Shaping a nanobody against a ClpS domain protein

A histidine, able both to stack against side chains and to form hydrogen bonds, sat on a helix at our site. The target was the adaptor protein ClpS core domain-containing protein from Emiliania huxleyi, and the binder was a nanobody. Every structure and binding outcome here was predicted by computer, not measured.

The target sequence: MADAMPPRARAPTMDATSSARGELCSVLLMDDGFNMREYVARVLMMVCELSESEADRLMMQAHWEYSSVVGTWERPVAQHICDGLKQAGLHAAIQPESAIQTDSDEPS

The starting nanobody: EVQLVESGGGQVETGGSLRLSCQASGSNFDTYPMAWFRQRPGKEREFVATISGRIFSTTYGSSVKGRFTISRDNAKSTVYLQMNSLKPEDTAVYYCYAARRFPRSWGQGTQVTVSS

Backbone model:
Amino acid sequence: MADAMPPRARAPTMDATSSARGELCSVLLMDDGFNMREYVARVLMMVCELSESEADRLMMQAHWEYSSVVGTWERPVAQHICDGLKQAGLHAAIQPESAIQTDSDEPS
Amino acid sequence: EVQLVESGGGQVETGGSLRLSCQASGSNFDTYPMAWFRQRPGKEREFVATISGRIFSTTYGSSVKGRFTISRDNAKSTVYLQMNSLKPEDTAVYYCYAARRFPRSWGQGTQVTVSS
Repeated sequence: MADAMPPRARAPTMDATSSARGELCSVLLMDDGFNMREYVARVLMMVCELSESEADRLMMQAHWEYSSVVGTWERPVAQHICDGLKQAGLHAAIQPESAIQTDSDEPS
Repeated sequence: EVQLVESGGGQVETGGSLRLSCQASGSNFDTYPMAWFRQRPGKEREFVATISGRIFSTTYGSSVKGRFTISRDNAKSTVYLQMNSLKPEDTAVYYCYAARRFPRSWGQGTQVTVSS
């Protein structure tokens, strides 16, 4: 039987109730021009268990490279952390690990 | 390095209540989110609830929202899961989870059994 071309799997039933154990997501800090450096670093230290030097590095990486990876957790926890960063006024998003590999990586 | 010890599991009737605790060893408890996951028989581990370290914001899995409440006592380095209106479908091993960057940490789990 020929494989159906899988459509983008937007089957929310499993995502809504199932474990996300094997589905890791990165939380990205995005560059923004509105928050002071010290504030960004303080939020990262409070939300993500970062030292001041790590928070400064991630903030500066976001400035130079448009985003930086704050950390990687199971999707529901990553989303929660991302929402906490947004509520504190930071520009943040999550990205599934599969989406990070957008090009010609391993078949999966 | 964080070690997590769950307690409070056991048997309870449908409609009953149970409170789980998870104590984290080490310092800096108030700086990282804590969460609960569970593994029902024959199923993959699934998300139950999470709570941030300092602002105490919470997020719940859809199957437990309104019935379960996650909370934390940072002075005791402990996270709690209050489970009300329990159903047989809540029968699972419940795992405590510390969402540190490196490493993320899992507890050993505590069994909850909800009888009809």

Numbering runs sequentially along each chain, without an antibody scheme. That histidine, target His80, met the binder's CDR2 loop, while CDR3 lay against target Trp73. The starting nanobody was our running best.

The first variant changed Ser52 to Tyr, Ser57 to Gly and Thr59 to Leu in CDR2, and Arg104 to Thr in CDR3. These mutations appeared to impair predicted binding severely, leaving no reliable pose. Binder Ser57 and Thr59 had hydrogen-bonded to target His80, and Arg104 to the backbone of target Thr72, so lost polar contacts may have contributed.

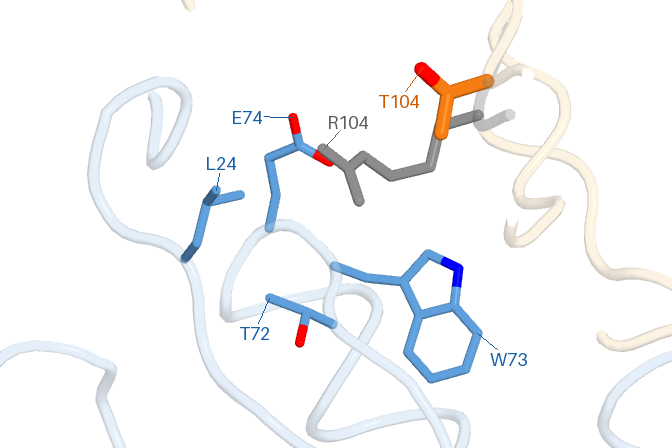
Arg104 to Thr, laid onto the earlier pose, with the old side chain gray, the new one orange, and target Leu24, Thr72, Trp73 and Glu74 blue. Dashes in these pictures mark polar contacts in a single prediction; only those that persist from model to model count as bonds in the text.

Next came Thr31 to Ile in CDR1 and Arg101 to Tyr in CDR3. Per the model, binding moved sharply downward. Thr31 had only grazed the target, but Arg101 had packed against target Leu50 and Trp73, formed a salt bridge with Glu54 and bonded to the Val70 backbone. Tyrosine probably could not reproduce that reach and charge.

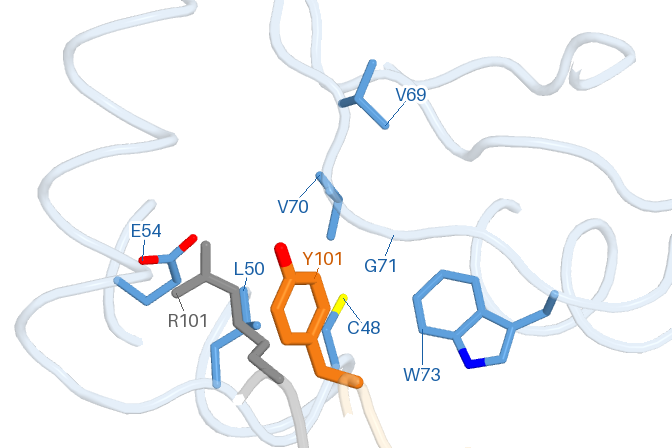
Arg101 to Tyr, with target Leu50, Glu54, Val70 and Trp73.

Should Ser52 to His and Ser57 to Thr be adopted, the prediction ran, the target would be held more weakly. The new histidine lay against target Glu49 and His80, hydrogen-bonding to His80 and the Val47 backbone. Binder position 57, however, lost its backbone bond to His80. The contacts alone did not explain the decline.

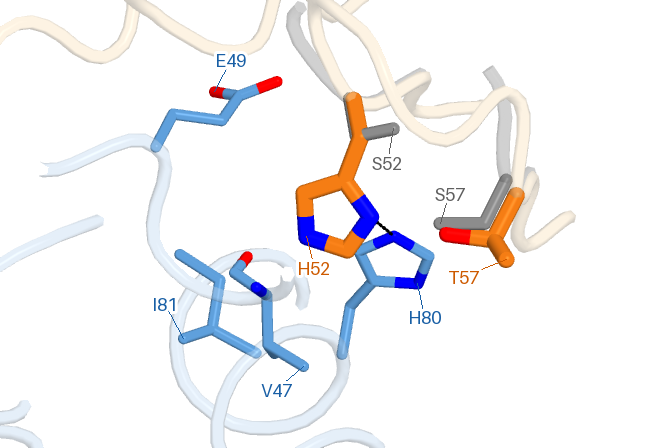
Ser52 to His and Ser57 to Thr, the old binder laid onto the new pose, with target Val47, Glu49 and His80.

Ala35 to Pro in CDR1, with Tyr97 to Ser, Arg100 to Lys and Arg101 to Phe in CDR3, appeared to weaken modelled binding greatly. Tyr97 had rested against target Trp73, Glu74 and Val77, a surface serine was probably too small to cover. Phenylalanine also lacked Arg101's hydrogen-bonding groups.

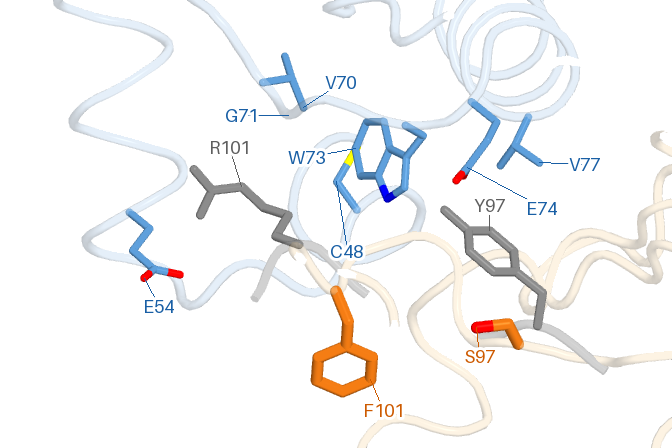
Arg101 to Phe and Tyr97 to Ser, laid onto the earlier pose, with target Glu54, Trp73, Glu74 and Val77.

After Ser57 to Gln, Thr59 to Asn, Arg100 to Asn and Arg101 to Phe, computed binding fell far below the running best. No dependable pose emerged. The mutations may have disturbed two patches at once, around target His80 and along the strand bearing Val70 and Trp73.

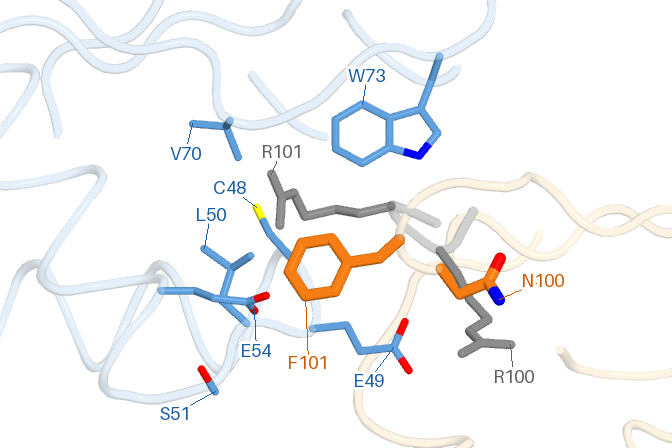
Arg101 to Phe and Arg100 to Asn, laid onto the earlier pose, with target Leu50, Glu54, Val70 and Trp73.

With Ser57 to Leu, Thr59 to Gln, Ala99 to Ile and Arg100 to Trp, the target was expected to be held far more weakly. Binder positions 99 and 100 had both bonded to target Trp73 through their backbones. Bulkier side chains might have prevented that close approach, though the CDR2 changes could also have mattered.

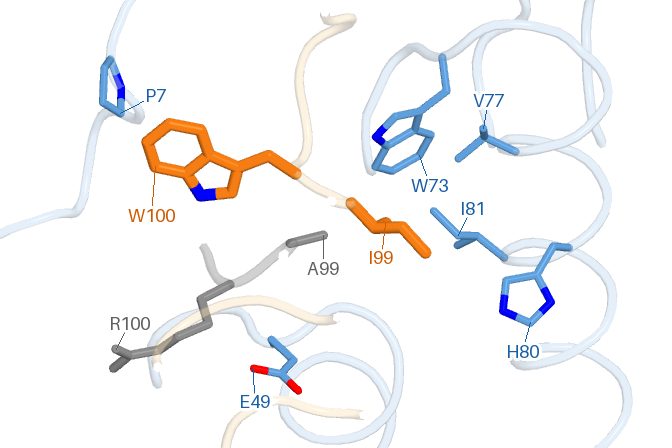
Ala99 to Ile and Arg100 to Trp, with target Glu49, Trp73, Val77 and Ile81.

Thr58 to Gly, Thr59 to Ala, Ala99 to Ser and Arg101 to Pro appeared to damage predicted binding badly. Alanine lacked the hydroxyl that Thr59 had offered target His80. Proline removed Arg101's long side chain and may have bent CDR3 as well.

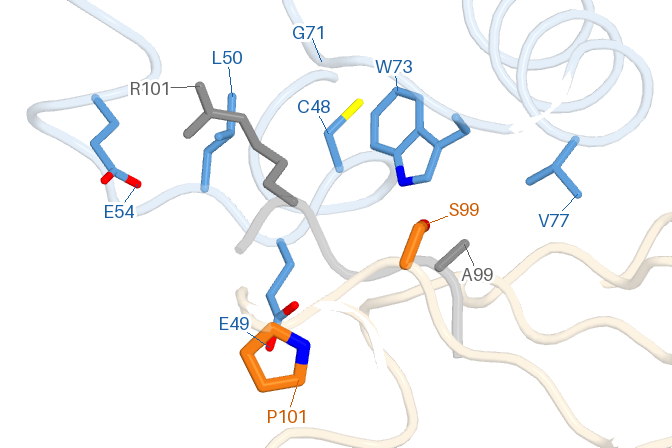
Arg101 to Pro and Ala99 to Ser, laid onto the earlier pose, with target Leu50, Glu54 and Trp73.

Following Tyr97 to Asn and Ala99 to Tyr, modelled binding moved steeply downward. Both original residues had leaned on target Trp73. Moving the aromatic ring plausibly left a gap at one position and crowding at the other, although there was no trustworthy pose to confirm it.

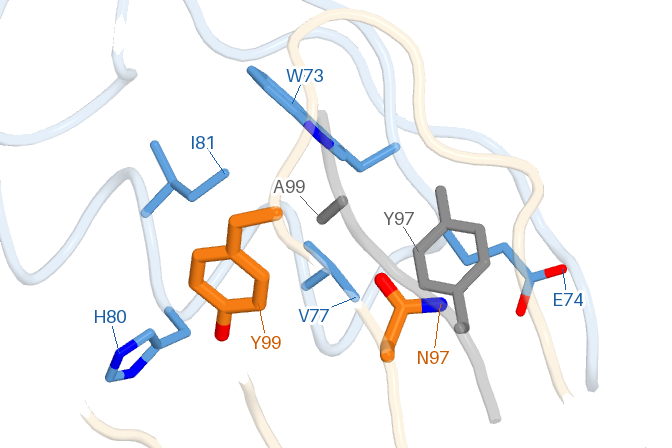
Ala99 to Tyr and Tyr97 to Asn, with target Trp73, Glu74 and Val77.

Were Ile51 to Val adopted in CDR2, the model suggested, the target would be held about equally tightly. The pose shifted, but either residue only brushed target His80, so trimming one carbon seemed to matter little. The mutation was not kept.

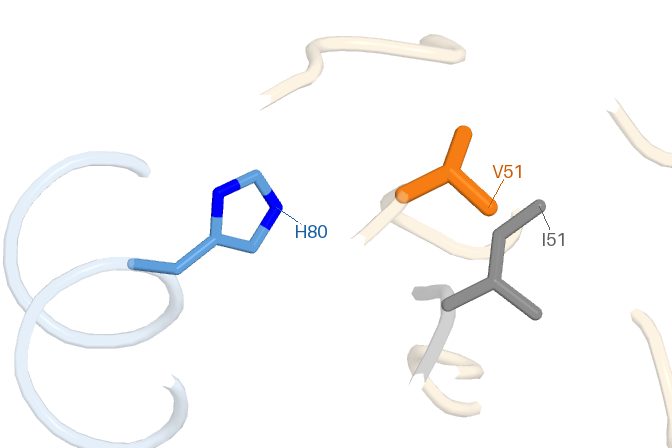
Ile51 to Val, with target His80.

Thr50 to Asn, Ser52 to Lys, Tyr97 to Phe and Arg100 to Ile appeared to impair computed binding heavily. Binder Thr50 had sat against target His80, with Ser52 nearby, so longer side chains may have crowded the histidine. The two CDR3 mutations could not be cleared of blame.

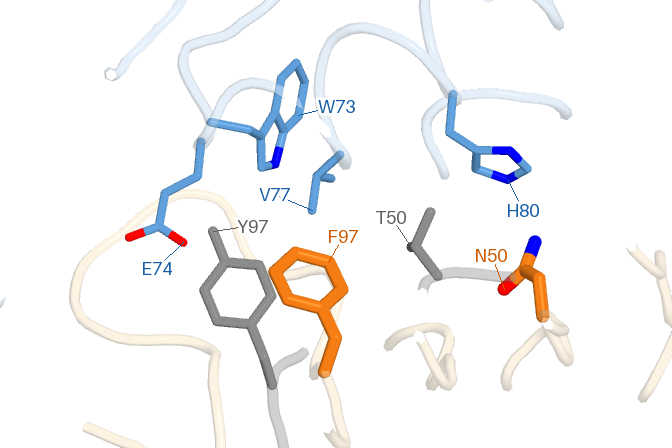
Tyr97 to Phe and Thr50 to Asn, with target Trp73, Glu74, Val77 and His80.

After Pro33 to Leu and Ala35 to Val in CDR1, predicted binding dropped a long way. Pro33 had contacted target Ile81, while Ala35 had just reached Val77. Hydrophobic side chains suited that helix face in principle, but this larger pair perhaps did not fit.

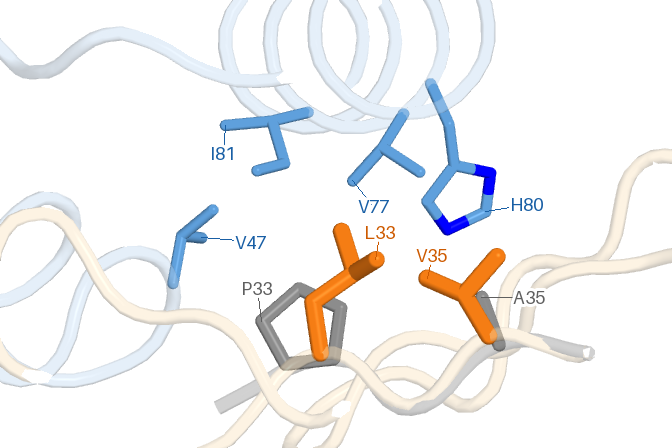
Pro33 to Leu and Ala35 to Val, laid onto the earlier pose, with target Val77, His80 and Ile81.

With Pro33 to Ile and Arg100 to Asn, the target was expected to be held more tightly, and this variant became the running best. Ile33 kept the contact with target Ile81, and Asn100 the backbone bond to Trp73, but the pose shifted. Binder Arg54 gained a salt bridge with target Glu49 and a bond to the Leu50 backbone. Meanwhile, binder Ala99 lost its bond to Trp73, and Arg101 lost its Trp73 packing and its salt bridge with target Glu54. The benefit may have come from this reseating, and neither mutation could be credited alone.

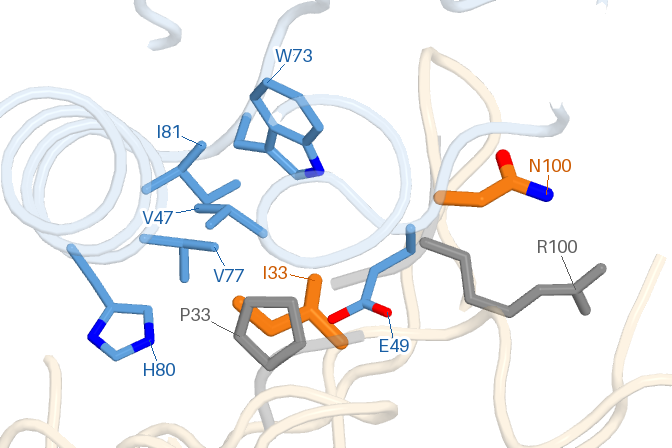
Pro33 to Ile and Arg100 to Asn, with target Glu49, Trp73, Val77 and Ile81.

On that background, Ser52 to Leu, Gly53 to Phe, Ile55 to Phe and Ser57 to Arg appeared to reduce predicted binding drastically. Gly53's backbone had bonded to target Glu49, Ile55 had lain against Met46, and Ser57 had bonded to His80. So much added bulk probably kept CDR2 from settling there.

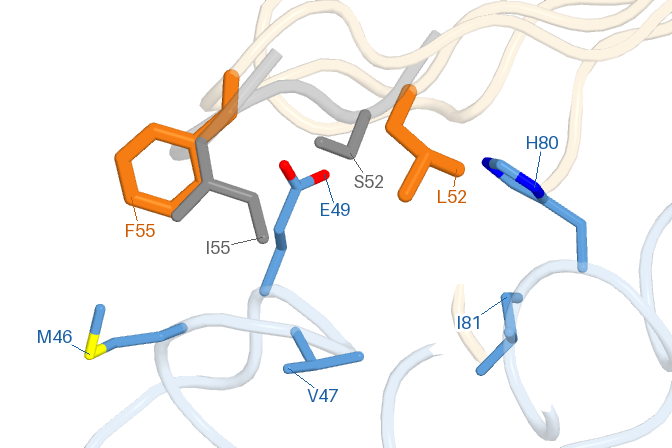
Ile55 to Phe and Ser52 to Leu, with target Met46, Glu49 and His80.

Per the model, binding after Ile55 to Glu and Arg101 to Tyr moved far downward. In the running best, Arg101 lay along target Leu50, Leu58 and Val70 and bonded to the backbones of Val69 and Val70. A rigid ring was unlikely to do both jobs. Glutamate may also have been a poor partner for target Met46.

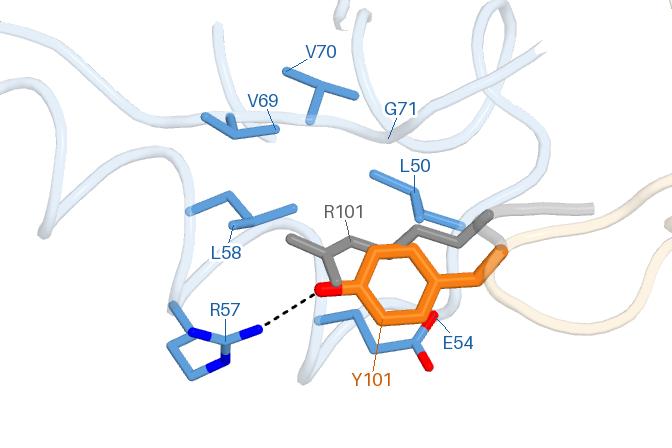
Arg101 to Tyr, with target Leu50, Leu58, Val69 and Val70.

Should Arg104 to Gln be adopted, the model indicated, the target would be held more tightly, and the mutation joined the running best. Arginine had touched target Leu24 and bonded to the Thr72 backbone, whereas glutamine only skimmed that area. Elsewhere, the binder's framework gained contacts, Phe37 with target Pro76 and Arg45 through a salt bridge with Glu74. The shorter, neutral side chain may have let the framework settle closer.

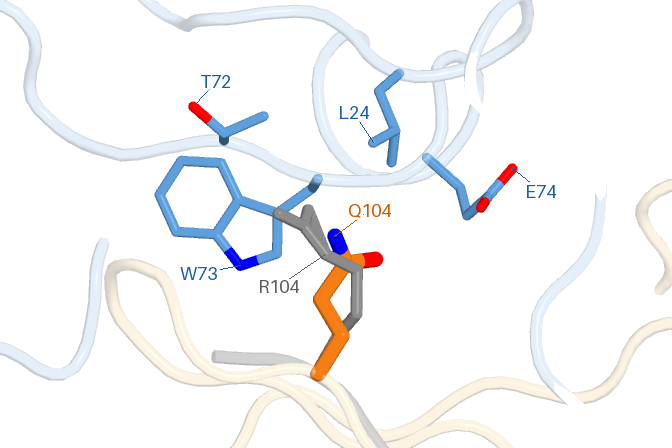
Arg104 to Gln, the old binder laid onto the new pose, with target Leu24, Thr72, Trp73 and Glu74.

Ile55 to Asn and Thr58 to Ile in CDR2, with Phe102 to Arg and Pro103 to Leu in CDR3, appeared to improve predicted binding, and all were kept. Position 102 traded packing against target Val69, Gly71 and Thr72 for a salt bridge with Glu54. Asn55 eased away from target Met46, Ile58 remained peripheral, and Leu103 made no lasting contact. Binder Ser52 gained a hydrogen bond to target His80, while Arg101 lost a backbone bond to Thr72. The new charge pair was a plausible contributor, but was never tested alone.

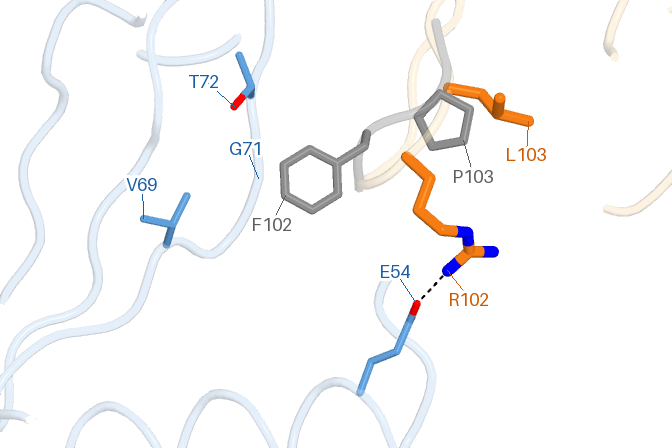
Phe102 to Arg and Pro103 to Leu, with target Glu54, Val69, Gly71 and Thr72.

That variant was the overall best, with a confidently modelled interface and predicted binding far better than at the start.

Its sequence: EVQLVESGGGQVETGGSLRLSCQASGSNFDTYIMAWFRQRPGKEREFVATISGRNFSITYGSSVKGRFTISRDNAKSTVYLQMNSLKPEDTAVYYCYAANRRLQSWGQGTQVTVSS

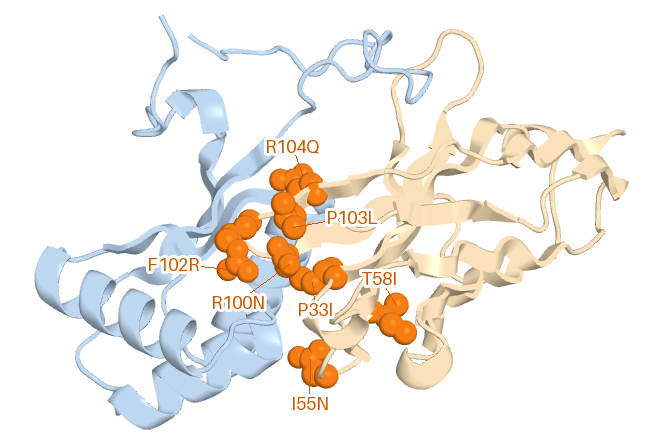
The whole final complex, target pale blue and binder pale orange, with side chains that differ from the start as orange spheres.

So what did this target want? The predictions favored small hydroxyl-bearing residues, binder Thr50, Ser52 and Thr59, around target His80. They favored Ile33 against target Val77 and Ile81, and the aromatic Phe37, Phe47, Tyr97 and Trp106 over the patch formed by target Glu74, Pro76 and Val77. Arginines suited the acidic positions, with binder Arg45 at target Glu74, Arg102 at Glu54, and Arg54, beside a compact Gly53, at Glu49. Binder Arg101 supplied both packing and bonds to the target's backbone, while glutamine was preferred to arginine at position 104.

The predictions disfavored every variant that replaced binder Thr59, Tyr97 or Arg101, or enlarged Ala35, Ser52 or Ala99. Those mutations always came with others, so they marked places for caution without proving any single residue essential.